Client: My starting design is a 74-residue minibinder against a PTS EIIB type-3 domain-containing protein from Vagococcus salmoninarum.

The target sequence: MKGQNNMNLQSNKREDLEPEPKDIIMIFDSPVNFISDEGLMQTMFLANKMNNLLKKANQNIIVKSYSVNLLEKKAADAKLIYLTPICGYSQTDIELKFPQTPVIVISKKDYGILNAEKLIAESTSLLTT

The starting binder: SMSKEELLKKRIRLLIARFANNFFYSDVMDYIESGEPESEFSKGDIEEFKKIYESNMKIITKKLAEVEKELAKQ

A model of the two together, with the target as the first chain:
Amino acid sequence: MKGQNNMNLQSNKREDLEPEPKDIIMIFDSPVNFISDEGLMQTMFLANKMNNLLKKANQNIIVKSYSVNLLEKKAADAKLIYLTPICGYSQTDIELKFPQTPVIVISKKDYGILNAEKLIAESTSLLTT
Amino acid sequence: SMSKEELLKKRIRLLIARFANNFFYSDVMDYIESGEPESEFSKGDIEEFKKIYESNMKIITKKLAEVEKELAKQ
Repeated sequence: MKGQNNMNLQSNKREDLEPEPKDIIMIFDSPVNFISDEGLMQTMFLANKMNNLLKKANQNIIVKSYSVNLLEKKAADAKLIYLTPICGYSQTDIELKFPQTPVIVISKKDYGILNAEKLIAESTSLLTT
Repeated sequence: SMSKEELLKKRIRLLIARFANNFFYSDVMDYIESGEPESEFSKGDIEEFKKIYESNMKIITKKLAEVEKELAKQ
């Protein structure tokens, strides 16, 4: 999926006039990583790296990160939910509350090395099915 | 320029970032050292993880030094 420019439809002119809404991938993490607004936390580095790669690939997807305390308020808008390793214990409970939304726990390795490429490949595969 | 109060808040936020990065580093290193032979980390993964940790800490340490320098002018 190469973005909206790959659509060969009458809507090409509409695409130029109005941007299409983005699919939202959400990363939920420990509240401690959201006390600072300095952008220096691992989850924020990962989300930024993912967004940069998605933009370069012209994907109509945005990654947003939130404290897990905001999950009940935010998760209905997510097309896919990632949980950082410390939040992974909650996977089953979250799947029960949001059964239509894929929930993936990020491994300690992928989180530690900021493996945004792997996460995007997983999410793109799930969102195109 | 930042006020003294804004500098003190920034200092606290940077100290929290430093603690969180050190805690995560220790947690991952403990996981690796637990002796699990099936750990996901290759030697290359460990080196990449250490590089990311060091880069993050360099940025945080630099920003803390700048805030401390500005606070010392107050």

How does it sit?

Consultant: All structures and binding outcomes here are computational predictions, not assay results. The binder uses two helices and their connecting loop. Helix 1 runs past target Ser36, Asp37, Glu38 and Met41 toward Tyr111 and Lys108. The loop covers target Lys108 and Lys109, and helix 2 returns over target Ile113, Leu114, Gln42 and Leu40.

Client: What does the mutation N56T do in helix 2?

Consultant: Predicted affinity falls. Binder Asn56 hydrogen-bonds to target Gln42, whereas threonine rests against target Phe45, perhaps too short to keep that bond. Binder Tyr31 also loses contact with target Lys108.

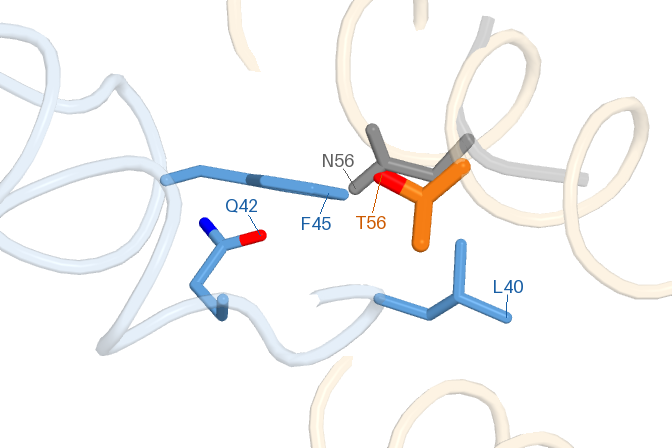
N56T, with the old side chain gray, the new one orange, and target Leu40, Gln42 and Phe45 blue. The close-ups each come from a single predicted structure, whose polar contacts are dashed; the text counts only contacts that most of the models share.

Client: And D27Y in helix 1?

Consultant: This candidate is predicted to bind more weakly. Binder Asp27 forms a salt bridge with target Lys108. Tyrosine still touches that lysine but offers no opposite charge.

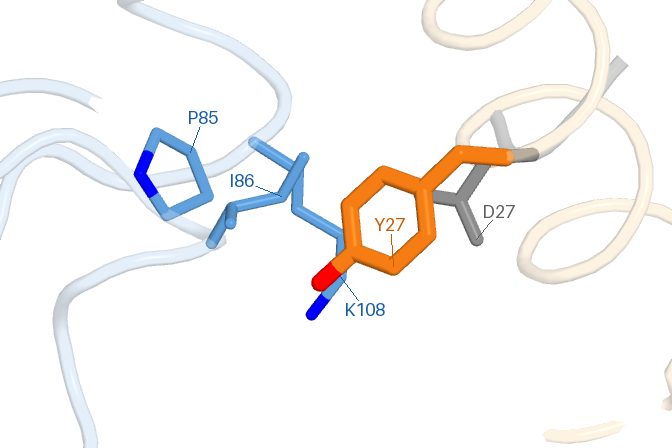
D27Y beside target Pro85, Ile86 and Lys108.

Client: What about F41D in the loop?

Consultant: The calculation strongly disfavors it. Binder Phe41 lies against target Lys108 and Lys109, while the aspartate candidate has no reliable placement. The lysines' long hydrocarbon stems may suit a ring here better than a small acid.

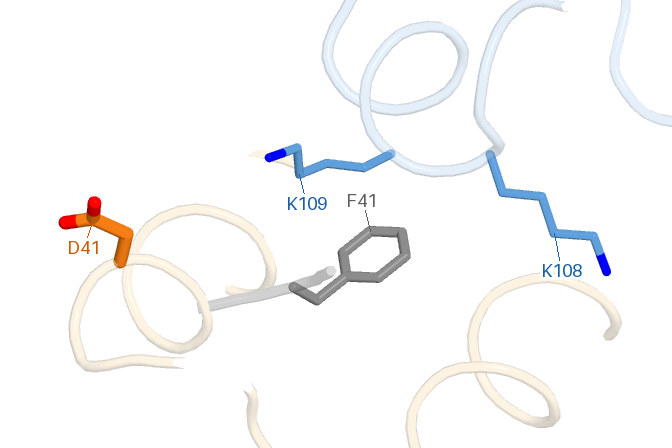
F41D laid onto the earlier pose, with target Lys108 and Lys109.

Client: How does F49I fare in helix 2?

Consultant: Predicted affinity drops. Isoleucine keeps binder Phe49's contact with target Gly112 and adds target Ile113, but binder Asn56 loses its hydrogen bond to target Gln42, which may outweigh the gain.

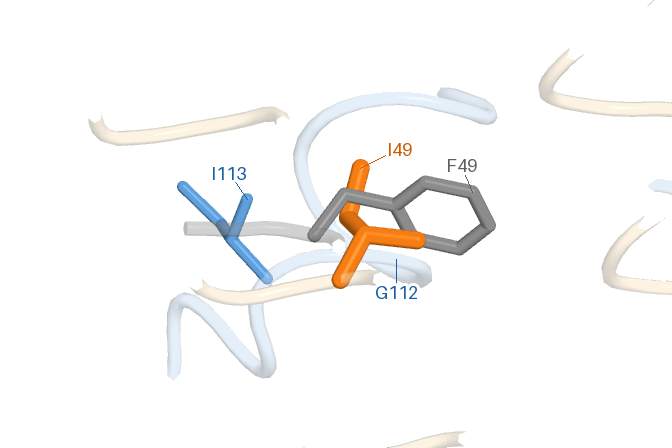
F49I near target Gly112 and Ile113.

Client: And F24P in helix 1?

Consultant: It is predicted to bind far more weakly. Binder Phe24 covers target Tyr111 and Gly112; with proline, no dependable arrangement emerges. Proline removes the aromatic ring and tends to break helices, and either could be responsible.

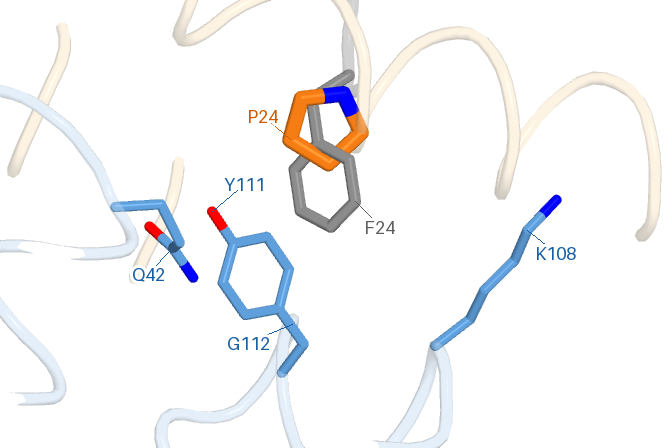
F24P laid onto the earlier pose, with target Gln42, Tyr111 and Gly112.

Client: What happens with D27L?

Consultant: Predicted affinity falls sharply. Leucine cannot form binder Asp27's salt bridge to target Lys108, and the binder's position becomes uncertain. Together with the tyrosine result, this suggests the site prefers an acid to uncharged bulk.

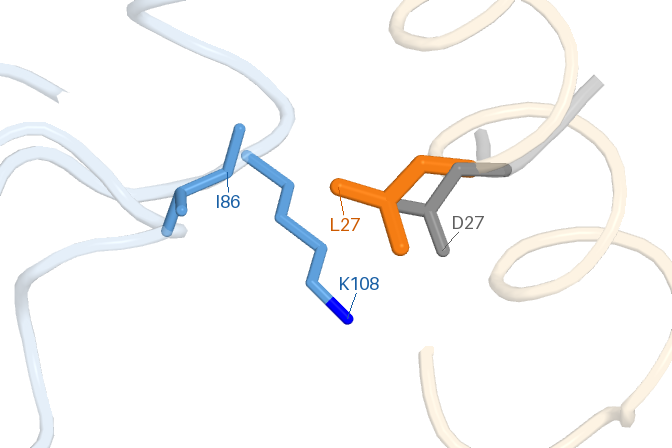
D27L beside target Ile86 and Lys108.

Client: How about I52M in helix 2?

Consultant: It is heavily disfavored by the calculation. Binder Ile52 sits against the hydrophobic pair of target Ile113 and Leu114, but the methionine candidate cannot be placed with confidence. A longer, more flexible side chain may fit this patch poorly.

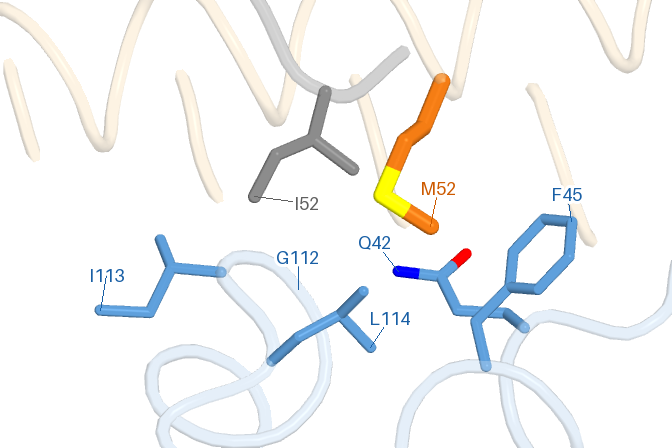
I52M near target Phe45, Ile113 and Leu114.

Client: What about R13D in helix 1?

Consultant: Predicted affinity rises greatly, making this the running best. Binder Arg13 touches target Ser36 and forms a salt bridge with target Asp37. Binder Asp13 keeps the Ser36 contact, adds a backbone hydrogen bond with it, and bonds to the backbone of target Asp37.

Elsewhere, binder Lys9 takes over the salt bridge, binder Leu14 meets target Glu38, and binder Asn21 bonds to target Leu40's backbone. This network seems to outweigh both the closeness of two acids and the loss of binder Asn56's bond to target Gln42.

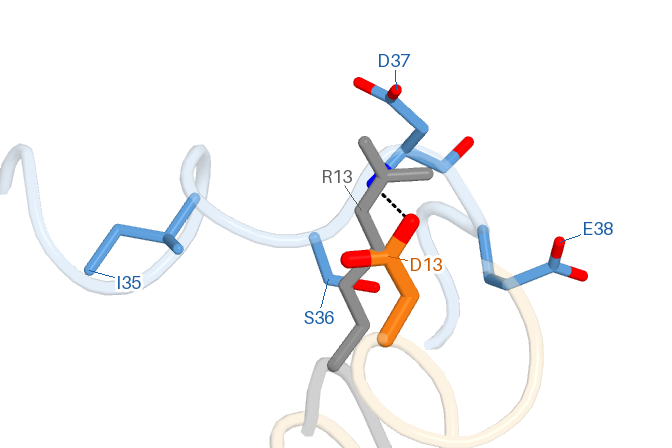
R13D beside target Ile35, Ser36, Asp37 and Glu38.

Client: With R13D carried forward, what does I16A do in helix 1?

Consultant: The candidate is predicted to bind more weakly than the running best. Binder Ile16 leans on target Ser36, while alanine touches target Ile35 instead. Binder Asp13 loses its bond to target Asp37's backbone, so the larger side chain may help hold that target loop in position.

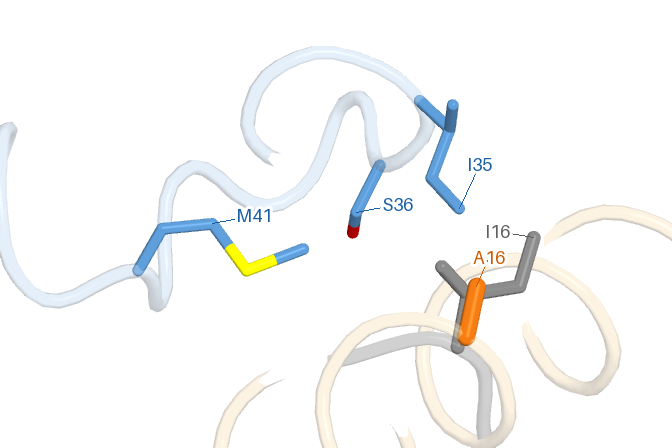
I16A near target Ile35, Ser36 and Met41.

Client: And K10M, earlier in that helix?

Consultant: Predicted affinity falls steeply. Binder Lys10 lies against target Glu38, whereas methionine finds no lasting partner and the binder shifts. Binder Lys9's salt bridge and binder Asp13's hydrogen bonds disappear too. A positive charge probably suits this acidic stretch better than a neutral chain of similar length.

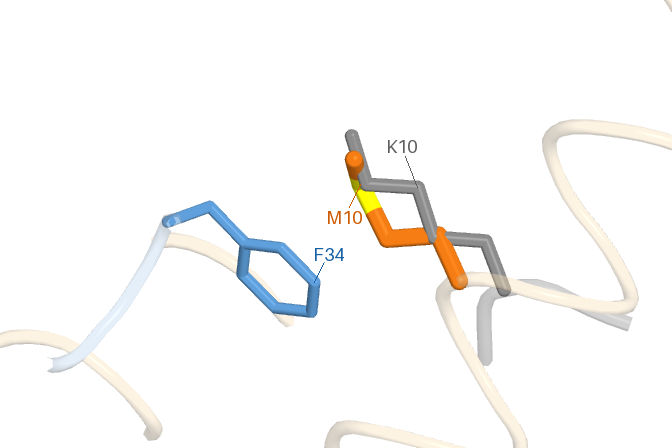
K10M with the old binder laid onto the new pose, showing target Phe34.

Client: What is the effect of Y31K, further along helix 1?

Consultant: The calculation disfavors it by a wide margin. Binder Tyr31 rests on target Lys108, and the mutation puts a second positive charge there, probably causing repulsion. Binder Phe24 and Val28 gain contact with that lysine, and binder Glu40 gains a backbone hydrogen bond with target Lys109. However, the bonds from binder Lys9 and Asp13 to the target's acidic loop are lost.

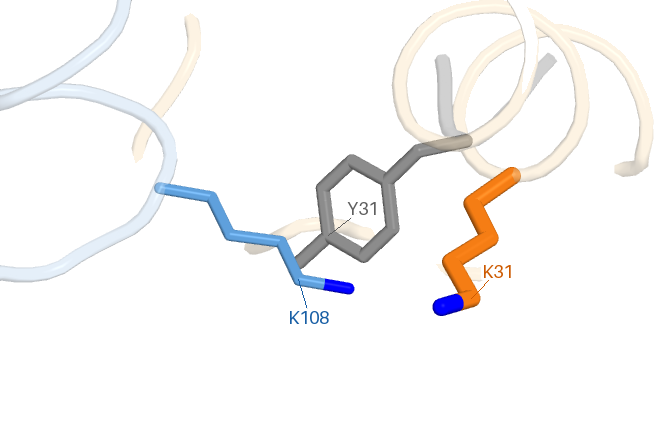
Y31K beside target Lys108.

Client: How does A20L fare in the middle of helix 1?

Consultant: It is predicted to bind much more weakly. Binder Ala20 sits against target Met41, while leucine reaches target Val32 instead. Binder Asn56 regains its bond to target Gln42, and binder Lys63 pairs with target Glu38, but binder Lys9 and Asp13 again lose their bonds. The extra bulk may keep helix 1 from seating closely.

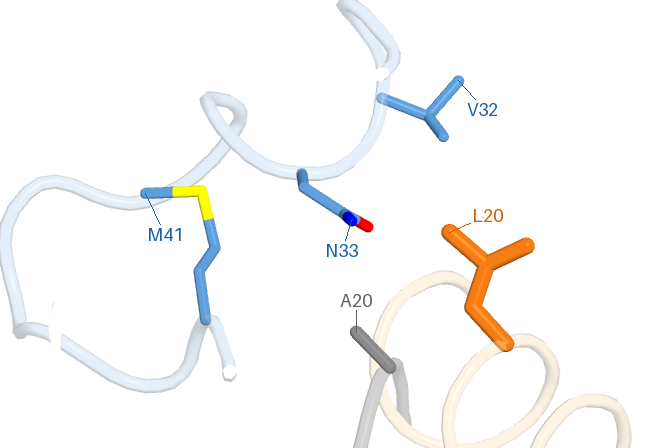
A20L near target Val32, Asn33 and Met41.

Client: What about E40G in the loop?

Consultant: There is a large fall in predicted affinity. Binder Glu40 lies along target Lys109 and hydrogen-bonds to its backbone; glycine offers only a bond from its own backbone. Binder Asn56 recovers its bond to target Gln42, but binder Asp13 loses its bond to target Asp37. Removing the side chain may cost packing and loosen the loop.

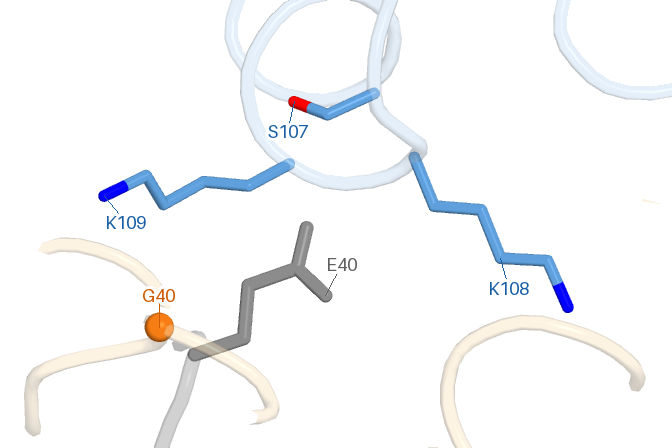
E40G beside target Ser107, Lys108 and Lys109.

Client: And E40H at the same position?

Consultant: This is also strongly disfavored by the calculation. In place of binder Glu40's contacts with target Lys109, there is no trustworthy bound arrangement to inspect. A mostly neutral ring is plausibly a poor substitute for an acid beside two target lysines.

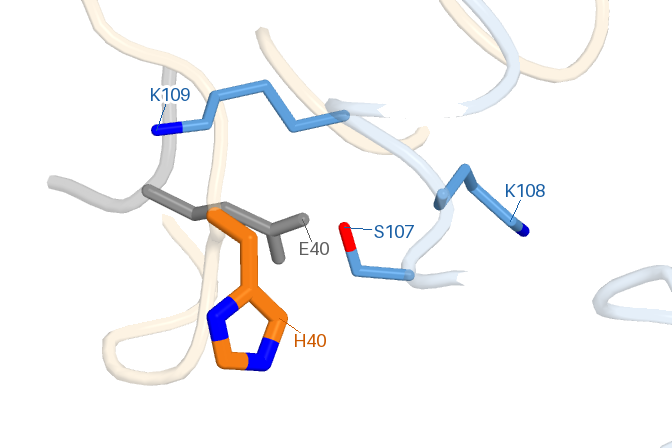
E40H laid onto the earlier pose, with target Ser107, Lys108 and Lys109.

Client: What does I52V do in helix 2?

Consultant: It is predicted to bind more tightly and becomes the running best. Valine touches target Ile113 and Leu114 just as binder Ile52 does. Binder Asp13 gains contact with target Asp37, while binder Ile59 leaves target Leu40. These changes do not clearly explain the gain, though the contrast with methionine suggests that a compact, branched side chain fits best.

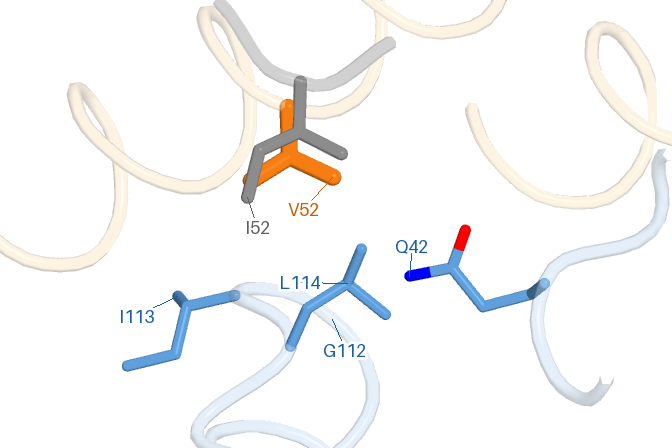
I52V near target Gly112, Ile113 and Leu114.

Client: With R13D and I52V both in place, how does N56T fare?

Consultant: Predicted affinity falls sharply. In the running best, binder Asn56 hydrogen-bonds to target Gln42 and touches target Phe45; threonine keeps only the latter. The binder shifts, gaining a salt bridge from its Asp27 to target Lys108 but losing the bonds made by its Lys9 and Asp13. In both backgrounds, asparagine's longer polar reach appears useful.

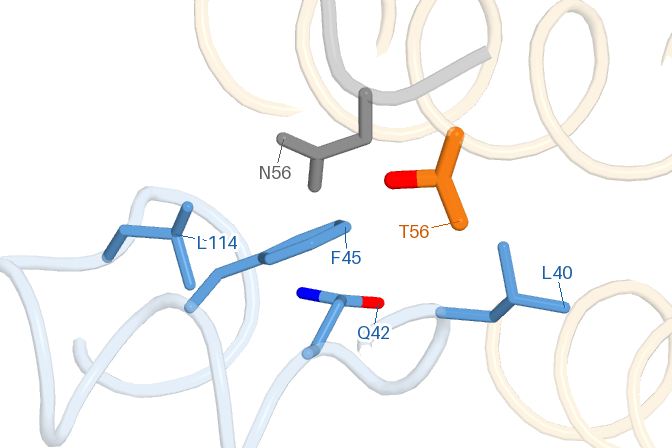
N56T beside target Leu40, Gln42, Phe45 and Leu114.

Client: And E40Q in the loop?

Consultant: This candidate is predicted to bind far more weakly. Binder Glu40 rests against target Lys109, which glutamine only grazes. Binder Asp27 pairs with target Lys108, but binder Asp13 loses its bond to target Asp37's backbone. Glutamine has nearly glutamate's shape, so the missing negative charge is a likely cause, consistent with glycine and histidine.

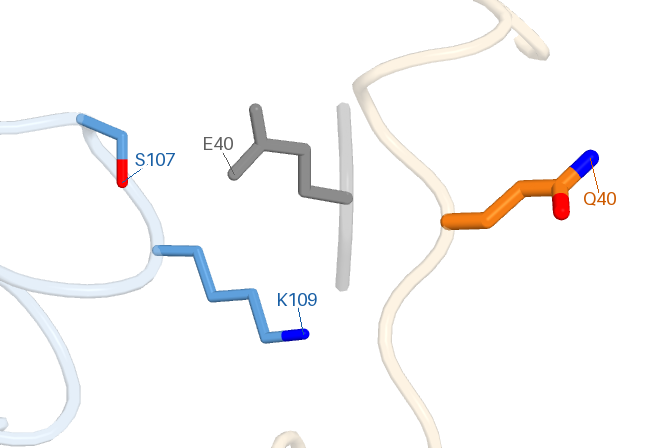
E40Q near target Ser107 and Lys109.

Client: Which design comes out best overall?

Consultant: The one carrying R13D and I52V. It is predicted to bind far more tightly than the start, and its interface is modelled with confidence.

Its sequence: SMSKEELLKKRIDLLIARFANNFFYSDVMDYIESGEPESEFSKGDIEEFKKVYESNMKIITKKLAEVEKELAKQ

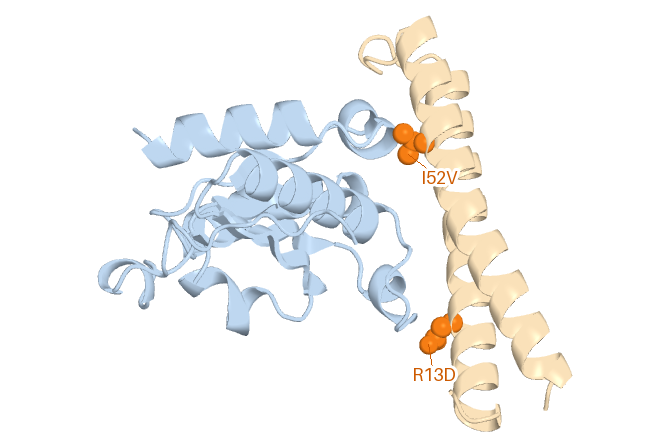
The whole final complex, with the target pale blue, the binder pale orange, and the R13D and I52V side chains as orange spheres.

Client: So what does this target want from a binder?

Consultant: At the target's Ser36 to Glu38 loop, the predictions favor binder Asp13 for hydrogen bonds, with binder Lys9 and Lys10 facing the acids and Ile16 alongside. They favor a small binder Ala20 against target Met41, and aromatic binder Phe24 and Phe49 over target Tyr111 and Gly112.

Around target Lys108 and Lys109, they favor a mixture of rings, binder Tyr31 and Phe41, and acids, binder Asp27 and Glu40, although Asp27's salt bridge is absent from the final model. On helix 2, they favor compact Val52 against target Ile113 and Leu114, and Asn56 reaching target Gln42.

The predictions argue against trimming binder position 16, enlarging 20, lengthening 52, and placing proline at 24, lysine at 31 or threonine at 56. They also disfavor removing the charges at binder positions 10, 27 and 40 or the rings at 41 and 49.